The target is a bacterial carboxymuconolactone decarboxylase family protein.

Target sequence: MTTETRLERGRRMLDRIDGQAGQAVIDALQDIAPDFADYLFEYPFGDIMSRPGLGLREREIATVAALCALGTAENQLRVHIQAALNCGVSRDEIVEILMQMSVYAGFPAALNGLMVAKQVFSQGEHGGER

Starting nanobody: EVQLLESGGGEVQPGGSLRLSCAASGFTLSDYSMHWYRQAPGKQREWVSTISFEGYINYAESVKGRFTISRDNAKNTLYLQMSSLRAEDTAVYYCARFQGRFPGKDVWGQGTLVTVKP

The predicted pose of the binder on its target:
């Protein structure tokens, strides 16, 4: 058996959550911040998301809520709504999470989050037109 | 190369059953969330079911209780068992693996036609 490094664990975790996006992350950052891809794999995915005390489904629910409430990270909210779906959160549950943020982050943040969710949900639908 | 290949479509009578298969190559299917979509003539493609890499399963309301998603890791194949089929289930059925971080990186199969005769 081999001992998995933080980088290996993080890369594997991100690939599973984001549908094999690890190499695309490297490619996207190579020209401006090559080391940052490693930090992204190691810490958020390798150290935090991989902790056994909370399942990935629940972690992505919390992440969607936090990014919606933050209100300034629309691209990361979009990424993590898809990640939540990949971790088994249903579309109805995503909507419930975002509506709940109207209580804690206000209606503008919740509405923006719901519009982002619509974009994510429509991803497969537009591929049907020729 | 990463590819998905659907099969198992055909004609059935209302109330009938079919099992669709989606053979994956170029990746280990059980490491990723896998999806079934369908597109009826003249309509947008719609989501049907998802099995997450950890085994969580979700269904669209219109198929819940009638369709069962599953996978066979030894064959690297995703399945959709369809029962109690209705005319509105007539569609081309697709399997997909989504990549949500960067646009345009999703993997789709070419589809298999299911026709439920009136």
């Amino acid at each position: 058996m081999t001992t998995e490094t933080r980088l290996e664990r993080g890369r594997r975790m991100l690939d599973r959550i984001d549908g094999q996006a690890g190499q695309a992350v490297i490619d996207a950052l190579q020209d401006i911040a090559p080391d940052f891809a490693d930090y992204l794999f190691e810490y958020p995915f390798g150290d935090i998301m991989s902790r056994p005390g909370l399942g990935l489904r629940e972690r992505e629910i919390a992440t969607v809520a936090a990014l919606c409430a933050l209100g300034t990270a629309e691209n990361q909210l979009r990424v993590h709504i898809q990640a939540a779906l990949n971790c088994g959160v249903s579309r109805d549950e995503i909507v419930e999470i975002l509506m709940q943020m109207s209580v804690y982050a206000g209606f503008p943040a919740a509405l923006n989050g719901l519009m982002v969710a619509k974009q994510v949900f429509s991803q497969g639908e537009h591929g049907g037109e020729r | 190369e990463v590819q998905l290949l659907e099969s198992g479509g055909g004609e059935v009578q209302p109330g009938g059953s079919l099992r669709l298969s989606c053979a994956a190559s170029g990746f280990t299917l059980s490491d990723y969330s896998m999806h079934w979509y369908r597109q009826a003539p003249g309509k947008q493609r719609e989501w049907v079911s998802t099995i997450s890499f950890e085994g969580y399963i979700n269904y669209a309301e219109s198929v819940k209780g009638r369709f069962t998603i599953s996978r066979d890791n030894a064959k690297n194949t995703l399945y959709l068992q369809m029962s109690s089929l209705r005319a509105e289930d007539t569609a081309v059925y697709y399997c997909a693996r989504f990549q949500g971080r960067f646009p345009g990186k999703d993997v789709w199969g070419q589809g298999t036609l299911v026709t439920v005769k009136p």

All structures and binding effects here come from computation rather than experiment.

The first step combines Asp31→Gln in the nanobody's CDR1 with Gly100→Tyr in CDR3, numbering sequentially along each chain. Asp31 forms a salt bridge and a backbone hydrogen bond with target Arg16, while the backbone of Gly100 bonds to target Arg78. The predicted effect is strongly negative, and the variant has no reliable placement on the target. Losing the charge pair could be responsible, as could putting a ring where there was no side chain. The starting nanobody remains the working design.

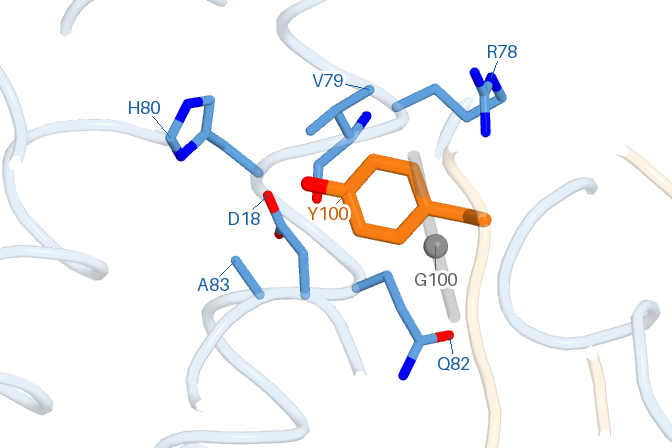
Gly100→Tyr overlaid on the working design's pose near target Arg78, Val79 and Gln82, with the old residue gray, the new one orange and the target's residues blue. Only one of the repeated predictions is pictured each time, with dashes for its possible hydrogen bonds; the description keeps to bonds found in a majority of the models.

Next comes Ser52→Tyr in CDR2, where the serine rests against target Cys87. This mutation is predicted to impair binding severely. No convincing bound arrangement emerges, perhaps because a space that suits serine cannot hold an aromatic ring.

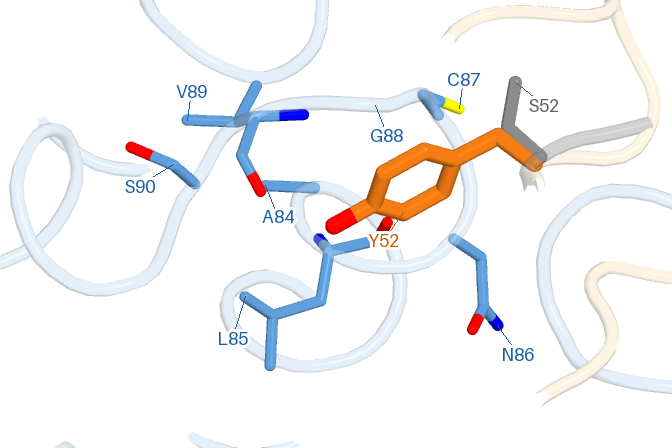
Ser52→Tyr superimposed on the working design, beside target Asn86, Cys87 and Gly88.

Arg97→Thr changes a CDR3 residue that lies against target Gln20 and hydrogen-bonds to it. The swap is expected to hurt badly. The variant's contacts are uncertain, but threonine is probably too short to reach the glutamine as arginine does.

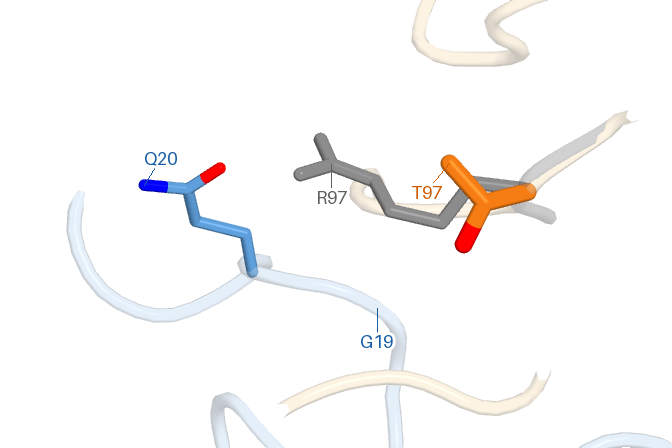
Arg97→Thr in the working design's pose, with target Gly19 and Gln20.

Further along CDR3 is Arg101→Ile. The arginine makes a salt bridge with target Asp18, touches target Ala21 and Val79, and bonds through its backbone to target Arg78. This step is predicted to be damaging, though less so than the earlier ones. Isoleucine settles among target Ala21, Val25 and Val79 and makes a backbone hydrogen bond to Asp18, but the salt bridge is gone, and binder Gln99 loses touch with target Gly19. The site seems to suit arginine's combination of a greasy stem and a charged tip.

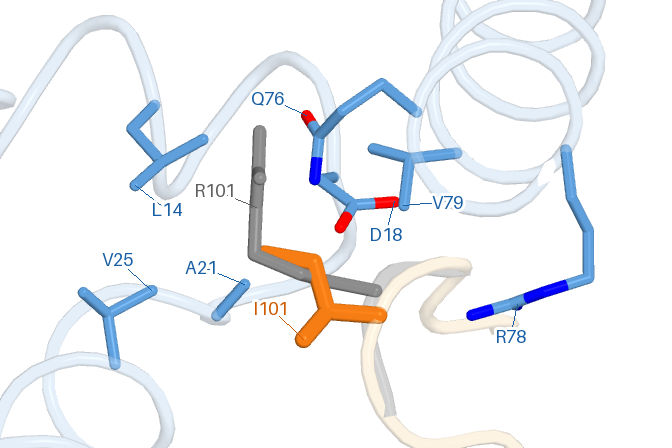
Arg101→Ile among target Asp18, Ala21, Val25 and Val79.

In CDR2, Asn58→Asp alters a residue that hydrogen-bonds to the backbone of target Gly88 and leans on target Ser90. It is predicted to destabilize the complex greatly, leaving no dependable binding geometry. The two side chains are nearly the same shape, so chemistry is the likely cause: aspartate adds a negative charge and cannot donate a hydrogen bond to a backbone carbonyl.

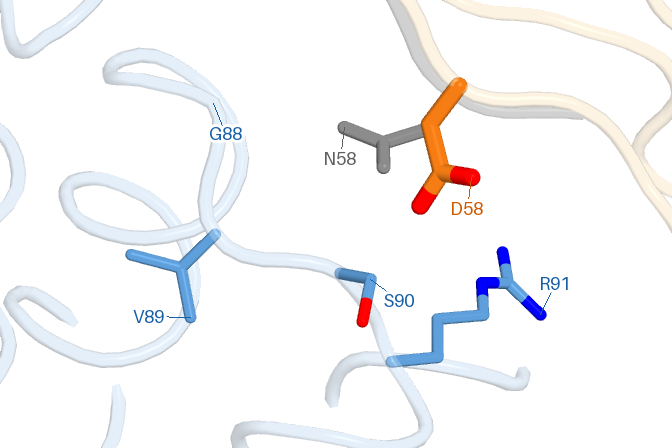
Asn58→Asp overlaid on the working design, next to target Gly88, Ser90 and Arg91.

The following step pairs Asn58→Trp with Arg101→Gln, replacing the partners of target Gly88 and Asp18 respectively. Together they are expected to hurt a great deal, and the nanobody's position becomes unclear. Tryptophan is much bulkier than asparagine, and glutamine cannot form a salt bridge. Either could matter, given the single mutations at these positions.

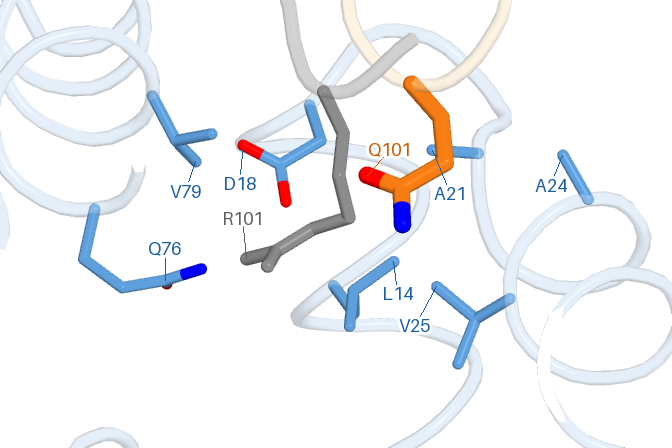
Arg101→Gln placed in the working design's pose, near target Asp18, Ala21 and Val79.

Ser33→Lys lengthens a CDR1 side chain that sits against target Asn86 and hydrogen-bonds to its backbone. The predicted effect is sharply negative. There is no trustworthy structure to explain it, but a long, charged lysine may be unable to reproduce serine's close approach to the target's main chain.

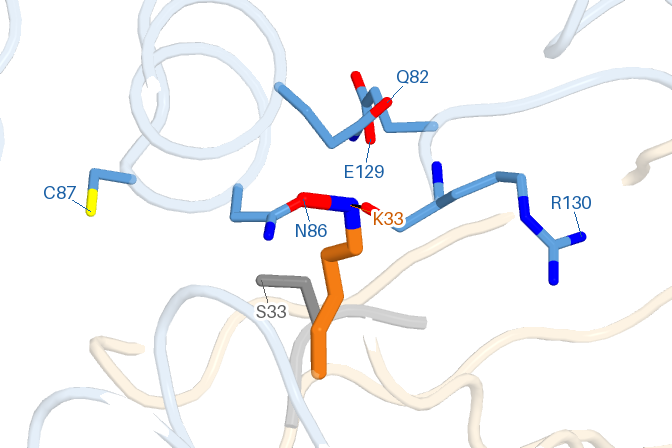
Ser33→Lys with target Gln82, Asn86 and Cys87.

Another substitution there, Ser33→His, comes with Asp106→Thr in CDR3. The serine bonds to target Asn86 and the aspartate to target Gln123. This pair is predicted to be highly damaging, with no clear way of docking. Crowding at position 33 would agree with the lysine result, although loss of the aspartate's hydrogen bond could also contribute.

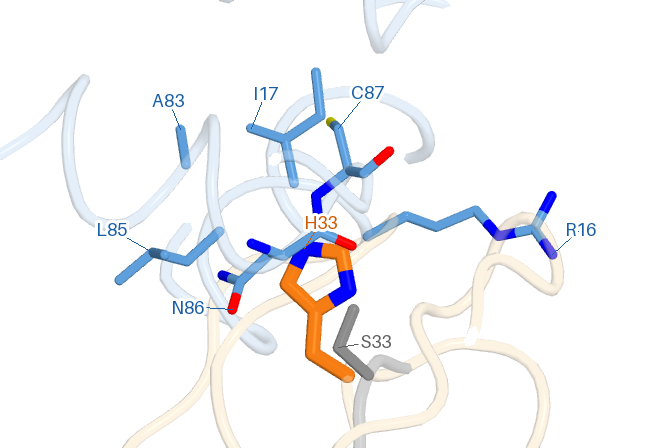
Ser33→His superimposed on the working design, near target Ile17, Asn86 and Cys87.

Arg97→Pro and Asp106→Arg then change both ends of CDR3, where the original residues hydrogen-bond to target Gln20 and Gln123 respectively. The combination is predicted to impair binding drastically, and its contacts cannot be assigned. Proline removes a hydrogen-bond donor and constrains the backbone, while the other mutation reverses a charge, so either might reshape the loop.

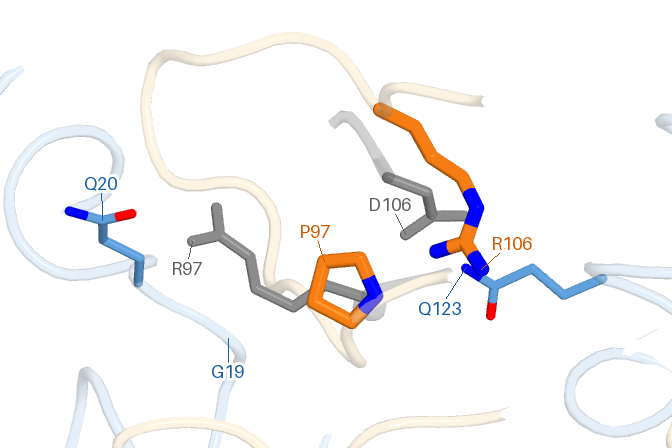
Arg97→Pro and Asp106→Arg in the working design's pose, with target Gly19, Gln20 and Gln123.

Within the same loop, Gln99→Tyr is tried alongside Gly100→Trp. Gln99 touches target Gly19 and Ala21, and Gly100 has its backbone bond to target Arg78. These mutations are predicted to destabilize the complex substantially. No well-defined interface results, possibly because adjacent aromatic rings overfill the space. Like the first step, this one enlarges Gly100, but neither isolates that change.

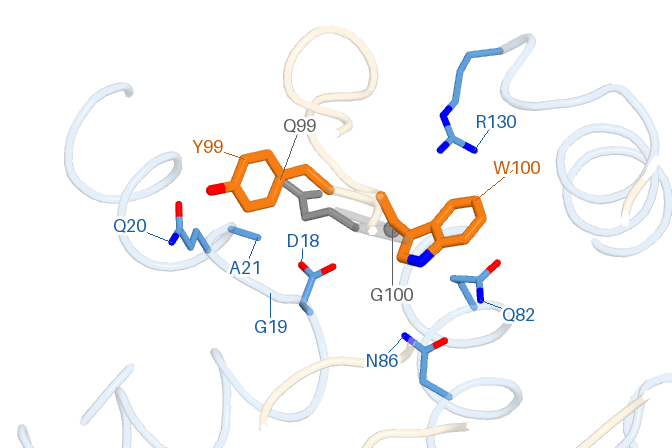
Gln99→Tyr and Gly100→Trp with target Asp18, Gly19, Ala21 and Gln82.

Glu54→Ile affects a CDR2 residue that only grazes target Leu56. Its predicted effect is large and negative, and the variant cannot be placed with any certainty. So faint a contact does not explain the result.

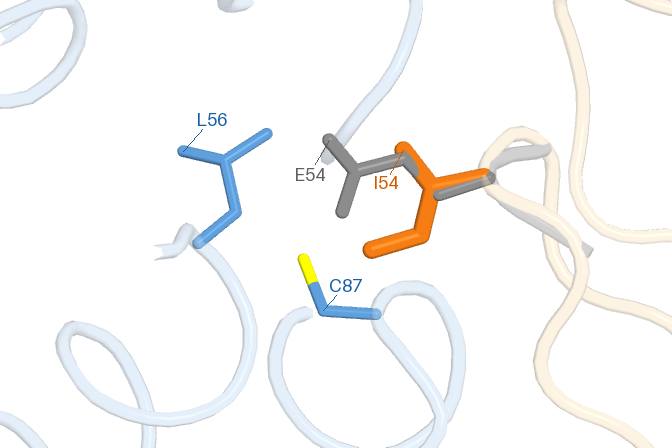
Glu54→Ile overlaid on the working design, beside target Leu56 and Cys87.

Still on the starting sequence, the next step makes Gln99→Ser and Gly104→Glu in CDR3. The glutamine lies against target Gly19 and Ala21, while the glycine has no lasting contact with the target. The pair is predicted to improve binding greatly, and both mutations enter the working design.

Ser99 stays against target Gly19 and adds a hydrogen bond to the backbone of target Asp18. Nearby, binder Arg97 gains a bond to the Gly19 backbone, and binder Phe102 now reaches target Ala21. A smaller polar residue may let CDR3 sit closer to this target loop. Glu104 makes no consistent contact either, but it could influence the shape of CDR3, so the credit belongs to the pair.

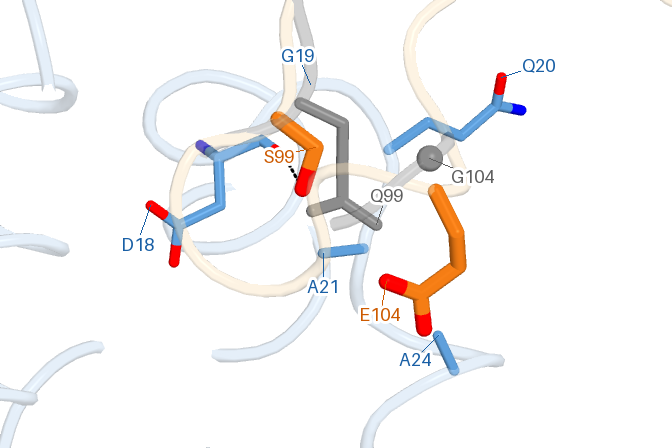
Gln99→Ser and Gly104→Glu with target Asp18, Gly19, Ala21 and Ala24.

On this background, Arg97→Ser replaces the side chain that now bonds to both target Gly19 and Gln20. It is expected to hurt severely, so the arginine stays. As with threonine, no credible complex emerges, which suggests that a short hydroxyl side chain cannot supply arginine's reach and hydrogen bonding.

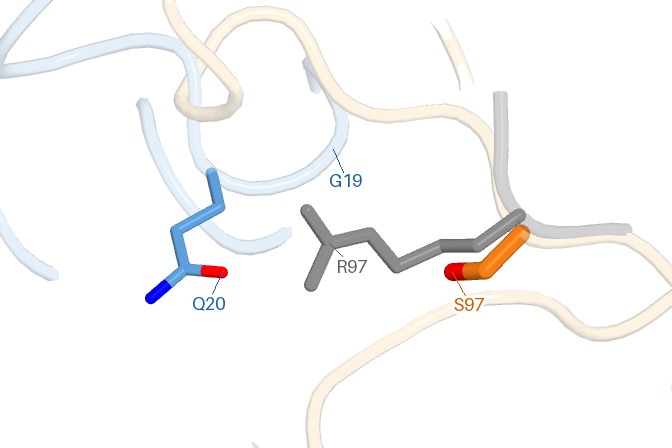
Arg97→Ser superimposed on the working design, facing target Gly19 and Gln20.

One position along, Phe98→Leu exchanges an aromatic ring resting on target Gln82 for a smaller, branched side chain. The mutation is predicted to be advantageous and joins the working design.

Leu98 keeps the Gln82 contact and adds a hydrogen bond from its backbone to target Asn86. Binder Tyr32 gains a bond to target Gln20, binder Ser99 gains one to the Asp18 side chain, and binder Arg97 settles against target Gly19. In exchange, binder Phe53 and Ser99 lose their contacts with target Cys87 and Gly19 respectively, and binder Gly100 gives up its bond to target Arg78. Trimming the side chain plausibly lets the loop shift into a better hydrogen-bonding position.

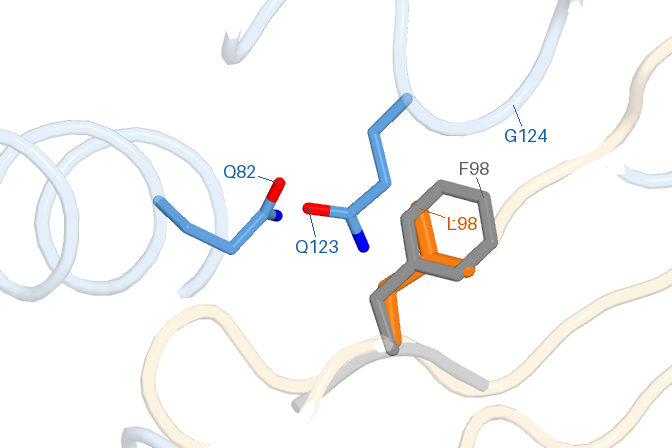
Phe98→Leu with target Gln82, Gln123 and Gly124.

Ser33→His now returns in combination with Phe102→Trp. The serine bonds to the backbone of target Asn86, and the CDR3 phenylalanine covers target Ala21, Ala24, Val25 and Ala28 along a helix. This step is predicted to be very damaging and is not carried forward. The binding geometry is unresolved. Tryptophan may fit the helix poorly, but every variant that enlarges Ser33 fares badly, so the histidine alone might account for it.

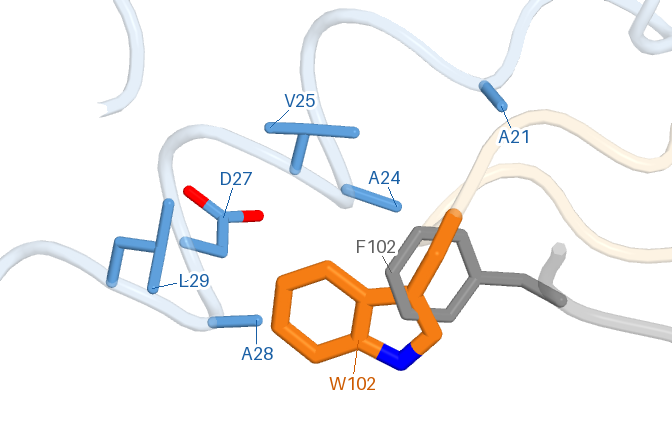
Phe102→Trp in the working design's pose, beside target Ala21, Ala24, Val25 and Ala28.

The best design of the series carries Phe98→Leu, Gln99→Ser and Gly104→Glu. Relative to the start, these mutations are predicted to stabilize the complex greatly, and the interface is modelled with confidence.

Final nanobody: EVQLLESGGGEVQPGGSLRLSCAASGFTLSDYSMHWYRQAPGKQREWVSTISFEGYINYAESVKGRFTISRDNAKNTLYLQMSSLRAEDTAVYYCARLSGRFPEKDVWGQGTLVTVKP

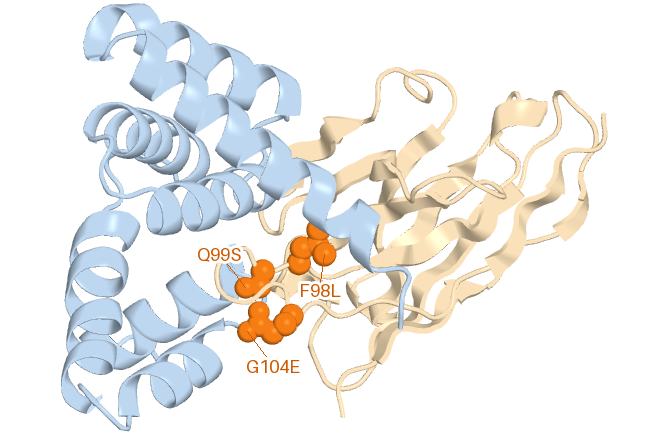
The whole final complex, with the target pale blue, the binder pale orange and the side chains of Leu98, Ser99 and Glu104 as orange spheres.

For this target, the predictions favor a CDR3 that hydrogen-bonds closely to the target's Asp18–Gln20 loop. That means arginine at binder position 97 to reach Gly19 and Gln20, and arginine at 101 to pair with Asp18 while lying against target Val79. Between them, modest size is preferred: leucine at 98, serine at 99 (tested only with glutamate at 104) and probably glycine at 100. Binder Phe102 supplies a hydrophobic face for the helix running from target Ala21 to Ala28.

Around target Asn86–Gly88, the favored binder residues are compact and polar, with serines at 33 and 52 and a hydrogen-bond-donating asparagine at 58. The best design also keeps binder Asp31 paired with target Arg16 and binder Asp106 with target Gln123. Binder Tyr32, Phe53 and Tyr56, along with framework residues Tyr37, Arg45, Trp47 and Trp108, extend the modelled interface, though no step varies them.

The predictions argue against adding bulk at binder positions 33 and 52, placing aromatic rings at 99 and 100 together, giving up either CDR3 arginine, or putting an acid at 58. They also favor glutamate over isoleucine at 54, even though that residue hardly meets the target.